The target is an ASCH domain-containing protein.

Target sequence: MKCLSVSQPYADLIIQGKKTVELRTWNTKFRGEFLVHAPLVIKTEVCKKLGIDKESLRTGVIIGRAELYDVKVYNTAKELKSDYSKHLASSEFLDHKYGFLLKNPKELRVPIPYKGSLGIF

Starting minibinder sequence: QRILRISEVELDEAELEFYREIAETLAEELGSGNPTPPTKAILRILYSSFSEEQRKRFPSSQRRFLEKLLQ

A model of the two together, with the target as the first chain:
Amino acid sequence: MKCLSVSQPYADLIIQGKKTVELRTWNTKFRGEFLVHAPLVIKTEVCKKLGIDKESLRTGVIIGRAELYDVKVYNTAKELKSDYSKHLASSEFLDHKYGFLLKNPKELRVPIPYKGSLGIF
Amino acid sequence: QRILRISEVELDEAELEFYREIAETLAEELGSGNPTPPTKAILRILYSSFSEEQRKRFPSSQRRFLEKLLQ
Repeated sequence: MKCLSVSQPYADLIIQGKKTVELRTWNTKFRGEFLVHAPLVIKTEVCKKLGIDKESLRTGVIIGRAELYDVKVYNTAKELKSDYSKHLASSEFLDHKYGFLLKNPKELRVPIPYKGSLGIF
Repeated sequence: QRILRISEVELDEAELEFYREIAETLAEELGSGNPTPPTKAILRILYSSFSEEQRKRFPSSQRRFLEKLLQ
């Protein structure tokens, strides 16, 4: 089972099923279940935009599992913006042309502590 | 709120299986020849957080393997 670090609040949004597309600058042939890790960094401006209390967010923990079932390629900013409701990403991700399509999120009732970064499939 | 420990929670069989699958996958990664550096640390944290009663719900061979791996 692979593991991927996703900055808060996006990690929580994935586990809650609200974010079904994770944007990256790189592609992968991996498909299947992976662990969602929330590193120490919180994207504060995203929290403000989405109305999320950053003090409620867990960091330095593996919070759950999701499934990567396909990768979508965004060739234009218009295509990327049309899927905003799925990726919830701020404008800083406009150069991220790979959308990892996610399903079947499952939260761990007790998260697993880890303070490092786990950024590789 | 305070984060609960796994040993403080009554897990049903499906929930315990979820943690067992994670432990098995980390153990496989540890044995792969190219494990990520934190794999053993995460596995040790996870396994040490189970109560003895929860560990008894592991298959005996899996439990013995993990305990030897993490000594």

All structures and outcomes here are computed predictions, not laboratory measurements.

What does A14I+L46I do to the starting design, our first baseline? Binder A14, in helix 1, has no steady contact with the target, while L46, in helix 2, rests against target I112.

Result: Computed binding goes down, and neither mutation is kept. The mutant cannot be placed reliably on the target. Isoleucine branches closer to the backbone than leucine and may fit I112 less well, but A14I could also be responsible.

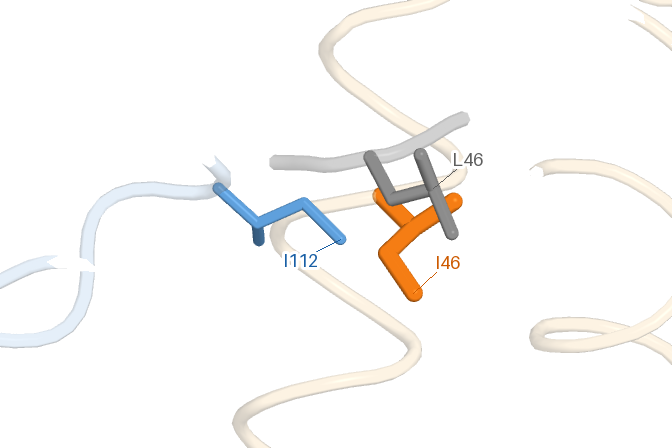
L46I is shown beside target I112, with the old side chain gray, the new one orange and the target residue blue. The close-ups each come from a single predicted structure, whose polar contacts are dashed; the text follows the consensus of the predictions, so the two can differ.

How does F18D+P38A fare? Binder F18, in helix 1, lies against target R65, K106 and L108, and P38, in helix 2, meets target Y114 and L118.

Result: The mutant ranks higher and becomes the baseline. D18 touches target L108 and R109, forming a salt bridge with R109 and a hydrogen bond to its backbone, while A38 meets target I120. The binder shifts, and its E10 loses a backbone hydrogen bond to R109. The new charge pair may help, as may relief from proline's rigidity, but the two cannot be separated.

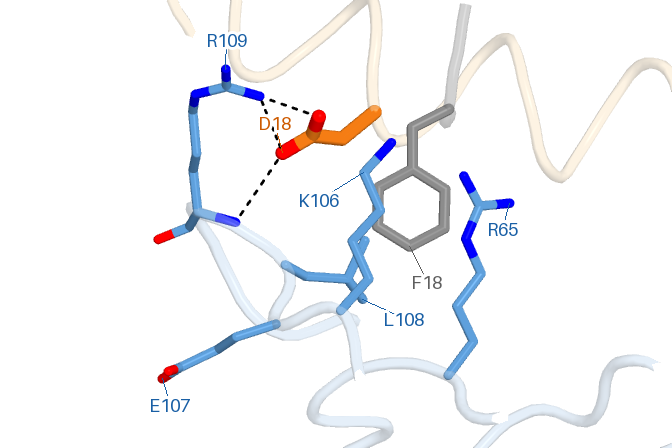
F18D is shown with target R65, K106, E107, L108 and R109.

What happens with E21Q+L26F, both in helix 1? Binder E21 forms salt bridges with target R65 and K106, and L26 only grazes target M1.

Result: This is a poorer predicted binder, so the baseline stays. Q21 hydrogen-bonds to R65, F26 settles against target M1 and L35, and binder A41 reaches target Y114. The added packing may not make up for the salt bridges that neutral glutamine gives up.

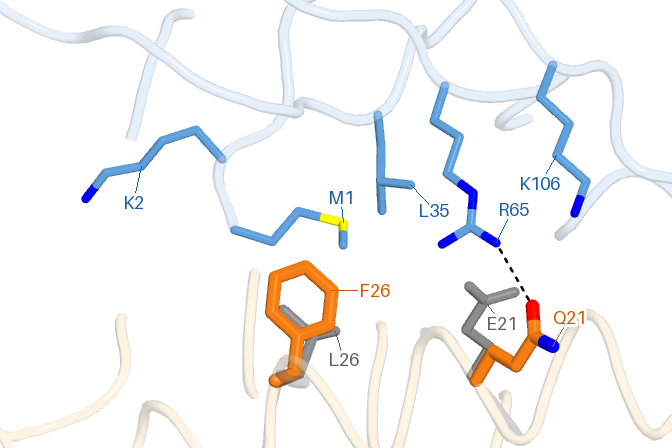
E21Q+L26F is shown with target M1, K2, L35, R65 and K106.

Where does L26Y+L46F rank? Aromatic rings replace two binder leucines, one brushing target M1 and the other seated against target I112.

Result: It ranks far lower and is dropped. With no dependable placement, there are no new contacts to read. Either ring could crowd the interface or disturb the packing between the binder's helices.

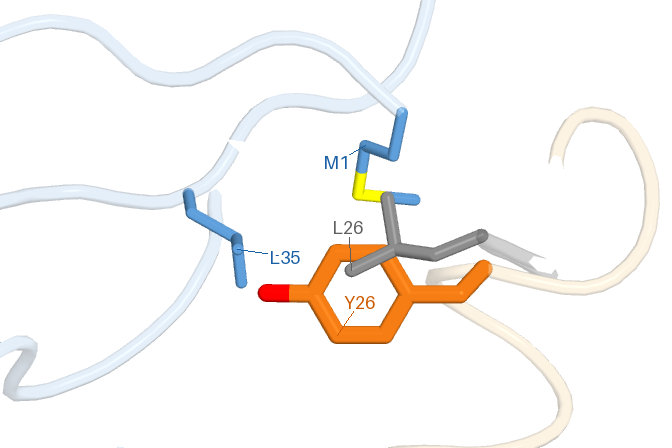
L26Y is shown near target M1 and L35.

What is the effect of L11D+Y19D? Binder L11, in a loop, touches target V110. Y19, in helix 1, lies against target I112 and hydrogen-bonds to the backbone of target P111.

Result: Computed binding falls sharply, and the baseline is unchanged. The binder's position becomes uncertain. A likely reason is that short, charged aspartates are costly to bury against valine and isoleucine, although either mutation could account for most of the loss.

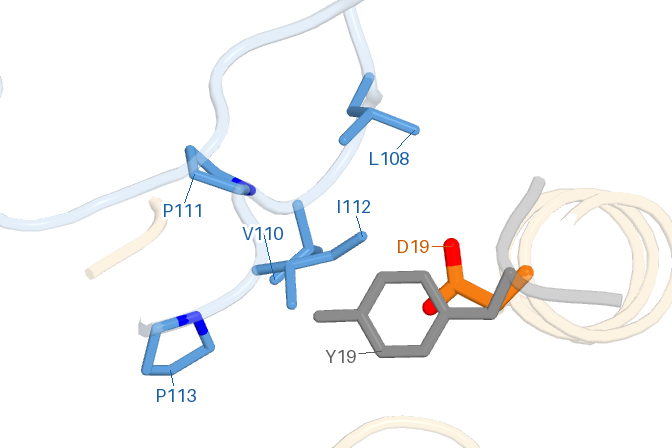
Y19D, laid onto the earlier design's pose, is shown with target L108, V110, P111, I112 and P113.

How does D18T+E29L+A38F+L46F compare? Binder D18 touches target L108 and pairs with R109, while E29 contacts target M1 and hydrogen-bonds to its backbone. A38 and L46 meet target I120 and I112, respectively.

Result: The mutant is a much poorer predicted binder and is set aside. No reliable complex emerges. Removing two polar attachments while enlarging two helix 2 side chains offers several possible causes, none isolated here.

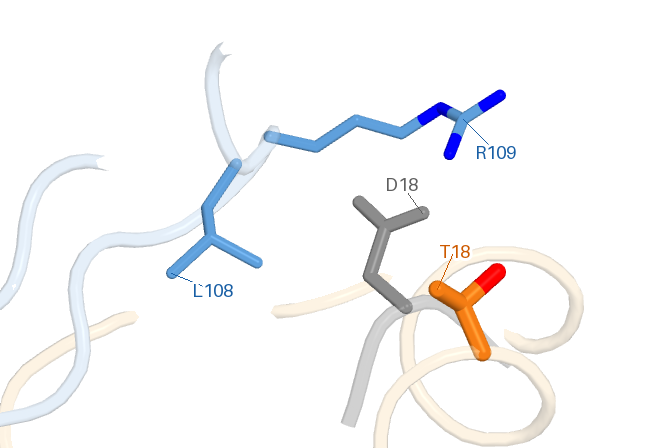
D18T, laid onto the earlier design's pose, is shown with target L108 and R109.

What follows from Y19I+A38L? Binder Y19 contacts target I112 and the backbone of P111, while A38 sits against target I120.

Result: The pair ranks far below the baseline and is discarded. Its arrangement on the target is unresolved. Isoleucine is hydrophobic but lacks tyrosine's reach and hydroxyl, so position 19 may need more than a greasy side chain. Leucine could also be too large at position 38.

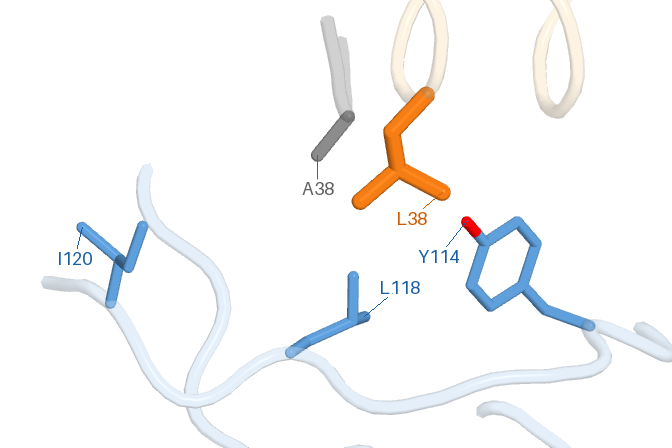
A38L is shown with target Y114, L118 and I120.

Which way does D18Q+E29D move the prediction? Binder D18 touches target L108 and holds R109 through a salt bridge and a hydrogen bond. E29 leans on target M1 and bonds to its backbone.

Result: Computed binding goes up, and both mutations carry forward. Q18 only skims target R65, E107 and L108, while D29 keeps the hydrogen bond to M1. The binder shifts again: its L11, A14 and E15 lose packing contacts, but I3 meets target V61, V9 meets target V110, and E10 recovers its backbone bond to R109. The benefit may lie in this reseated loop, since the mutated residues themselves touch less.

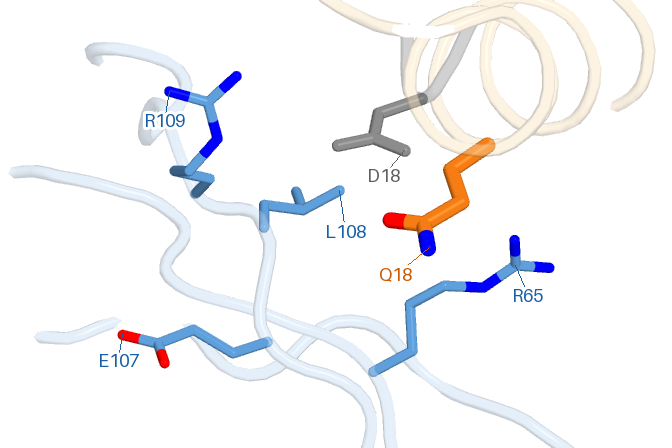
D18Q is shown with target R65, E107, L108 and R109.

What do the tryptophans of L4W+E21W do? Binder L4, in the opening loop, lightly touches target V110 and P111, and E21 forms a salt bridge with target R65.

Result: The mutant ranks lower and is not kept. W4 lies against target P111 and P113, and W21 against target M1, E33 and R65. As in the mutant containing E21Q, extra packing accompanies a lost charge pair, suggesting that R65 is better served by an acidic partner.

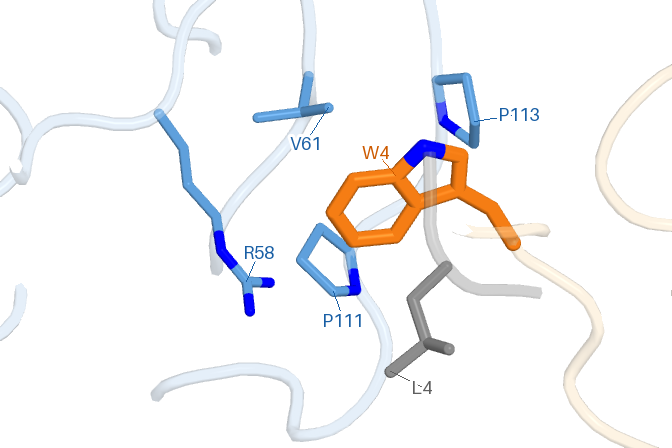
L4W is shown with target R58, V61, P111 and P113.

How does the design respond to E15D+A41M? Binder E15, in helix 1, forms a salt bridge with target R109, and A41, in helix 2, just reaches target Y114.

Result: Computed binding goes down, leaving the baseline in place. D15 keeps the salt bridge, and M41 rests on Y114. Binder Q18 and I42 gain contacts, but Y19 loses its packing against target V110, and I45 against target P113. The shorter acid or the larger methionine may nudge the helices, though the contacts give no clear explanation.

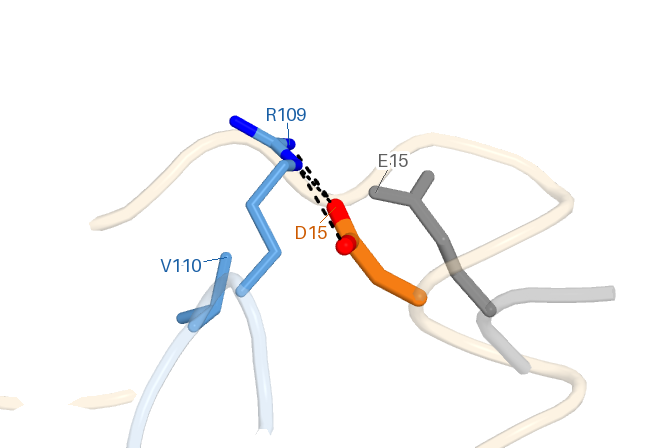
E15D is shown with target R109 and V110, with the old binder laid onto the new pose.

What comes of E10T+E15F+E21K+L26E? Binder E10 hydrogen-bonds through its backbone to target R109, E15 and E21 form salt bridges with target R109 and R65, and L26 grazes target M1.

Result: A far poorer predicted binder emerges, and all four mutations are dropped. It has no trustworthy position on the target. Removing acids that face arginines, and putting a positive lysine near R65, plausibly spoils the charge match.

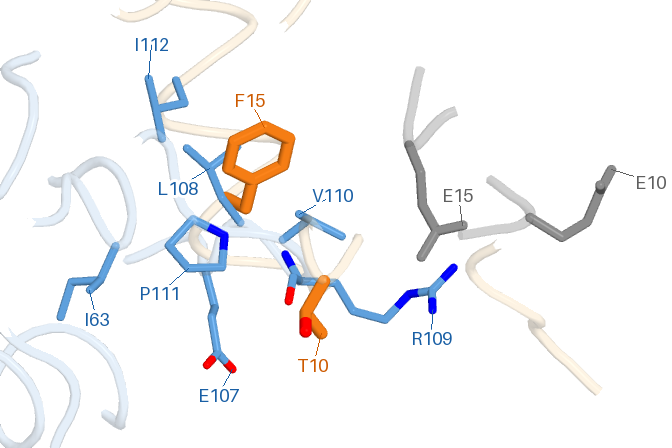
E10T+E15F, laid onto the earlier design's pose, is shown with target I63 and E107 through I112.

Where does T25S+A41E+S48G+S60P land? Binder T25 rests against target M1, and A41 brushes target Y114. S48, in helix 2, and S60, in helix 4, make no lasting target contact.

Result: It ranks higher and becomes the baseline. S25 stays against M1 and adds a hydrogen bond to its backbone, E41 lies along Y114, and G48 and P60 remain off the interface. Binder Y19 trades contact with target I112 for a hydrogen bond to the backbone of target R109. The contacts at 25 and 41 are plausible contributors, but neither is tested alone.

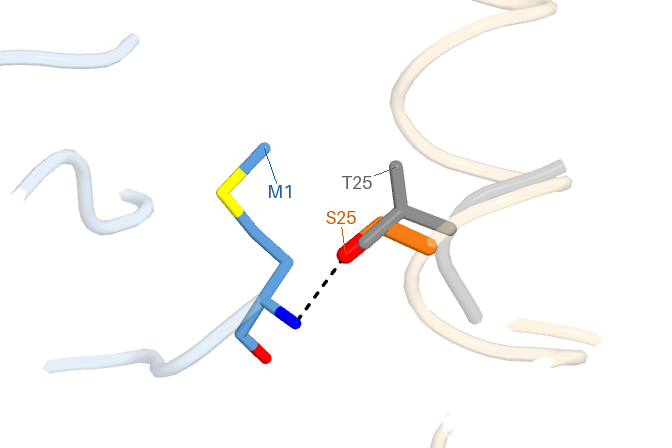
T25S is shown beside target M1.

What does L11Y+D29L+A38I+E41M change? In this baseline, binder L11 touches target V110, D29 hydrogen-bonds to the backbone of target M1, and A38 and E41 both contact target Y114.

Result: Computed binding drops steeply, so the baseline holds. The prediction settles on no convincing complex. Leucine's side chain cannot replace the hydrogen bond at 29, and isoleucine may crowd position 38, although the other mutations could contribute.

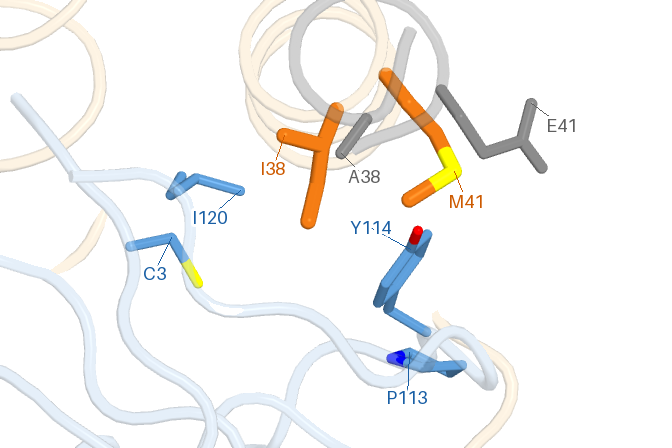
A38I+E41M is shown with target C3, P113, Y114 and I120.

How does L26A+A38V perform? Binder L26 has only a glancing contact with target M1, and A38 sits against target Y114.

Result: The mutant ranks far lower and is rejected. A26 still grazes M1 and V38 still meets Y114, but binder I42 loses contact with that tyrosine. These modest changes do not fully explain so large a drop. Branched valine may hold helix 2 away from the target, or L26 may be needed to support the binder's own fold.

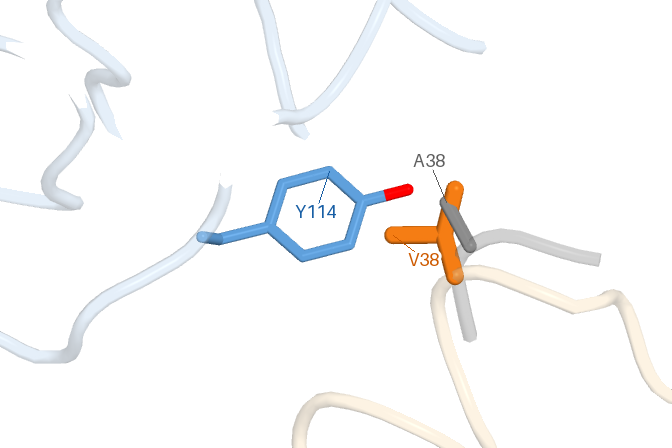
A38V is shown beside target Y114.

What about I6L+D29S? Binder I6, in the opening loop, lies against target V110, and D29 hydrogen-bonds to the backbone of target M1.

Result: This pair makes a poorer predicted binder and is not carried forward. L6 and S29 preserve those contacts, and binder S25 adds a backbone-to-backbone hydrogen bond with M1. The contacts leave the loss unexplained.

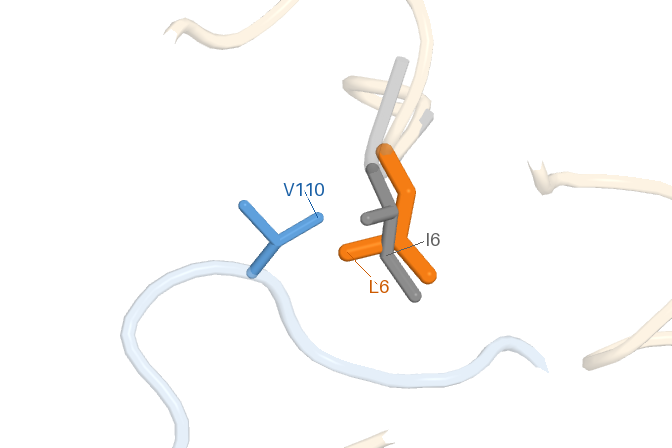
I6L is shown beside target V110.

What is the outcome of E24T+R55K? Neither binder E24, in helix 1, nor R55, in helix 3, touches the target consistently.

Result: Computed binding goes up, and the mutant becomes the baseline. T24 and K55 also stay off the interface. Elsewhere, binder D29 gains a salt bridge with target K2, I22 meets target M1, and Y19 returns to target I112 while giving up its bond to the R109 backbone. Binder I3 and I45 lose contact with target P113. The effect appears indirect, perhaps through a small adjustment of the helices.

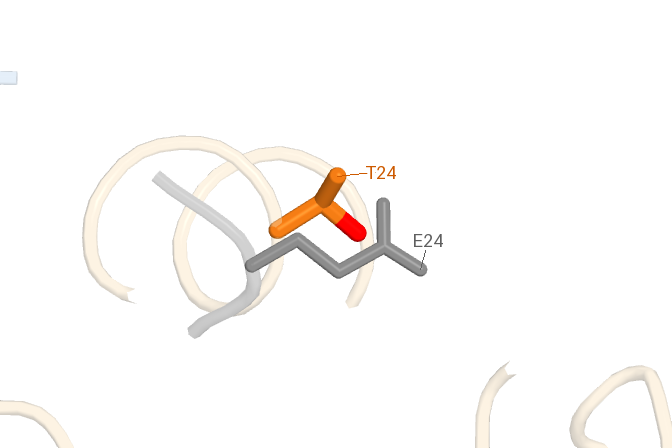
E24T is shown with no target residue close enough to be drawn.

How does V9Y+P59R compare with the baseline? Both are binder loop positions: V9 touches target V110, while P59 has no steady target partner.

Result: It ranks lower, and the baseline stands. Y9 still meets V110, and R59 finds no partner. Binder L4 and L11 gain packing, but the salt bridges from D29 to target K2 and from E41 to target K115 disappear, as does the contact of I45 with target Y114. Those losses may outweigh the gains in the loop.

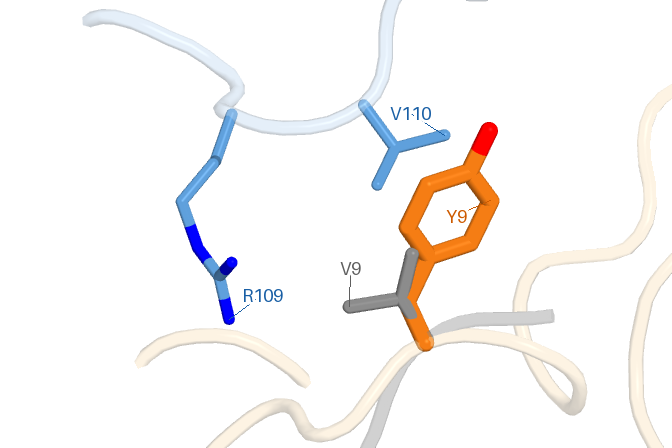
V9Y is shown with target R109 and V110.

The best design overall is the baseline reached with E24T+R55K. Relative to the start, it carries F18Q+E24T+T25S+E29D+P38A+A41E+S48G+R55K+S60P. It ranks far higher than the starting design, and its interface is predicted with confidence.

Final sequence: QRILRISEVELDEAELEQYREIATSLAEDLGSGNPTPATKEILRILYGSFSEEQKKRFPPSQRRFLEKLLQ

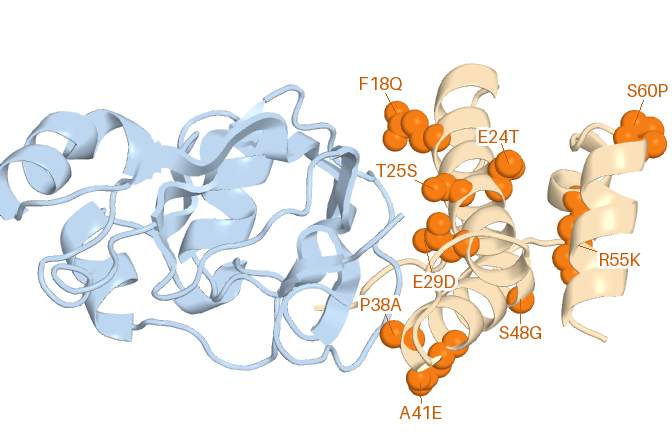
The whole final complex is shown with the target pale blue, the binder pale orange and the side chains that differ from the start as orange spheres.

The predictions favor a binder that covers this target's hydrophobic loop residues and places acids beside the surrounding basic ones. In the binder's opening loop, aliphatic I3, I6 and V9 cover target P111 and V110. Binder Y19 combines packing against target L108 and I112 with a hydrogen bond to the V110 backbone, and I22 adds hydrophobic contact with target M1, L35 and L108. In helix 2, a small alanine at 38 and aliphatic I42, I45 and L46 together cover target F121, Y114 and I112.

Around that core, the favored designs pair binder E15 with target R109, E21 with R65, D29 with K2 and E41 with K115. Short polar side chains at binder positions 25 and 29 hydrogen-bond to the backbone of target M1, while the backbones of binder E10 and N34 engage target R109 and K2.

The predictions disfavor mutants that remove those acids, replace Y19, L26 or L46, or enlarge A38. Each of these changes comes with others, so the warnings reflect patterns and not isolated effects. Added bulk also deserves caution, since several mutants gain packing contacts and still lose computed binding.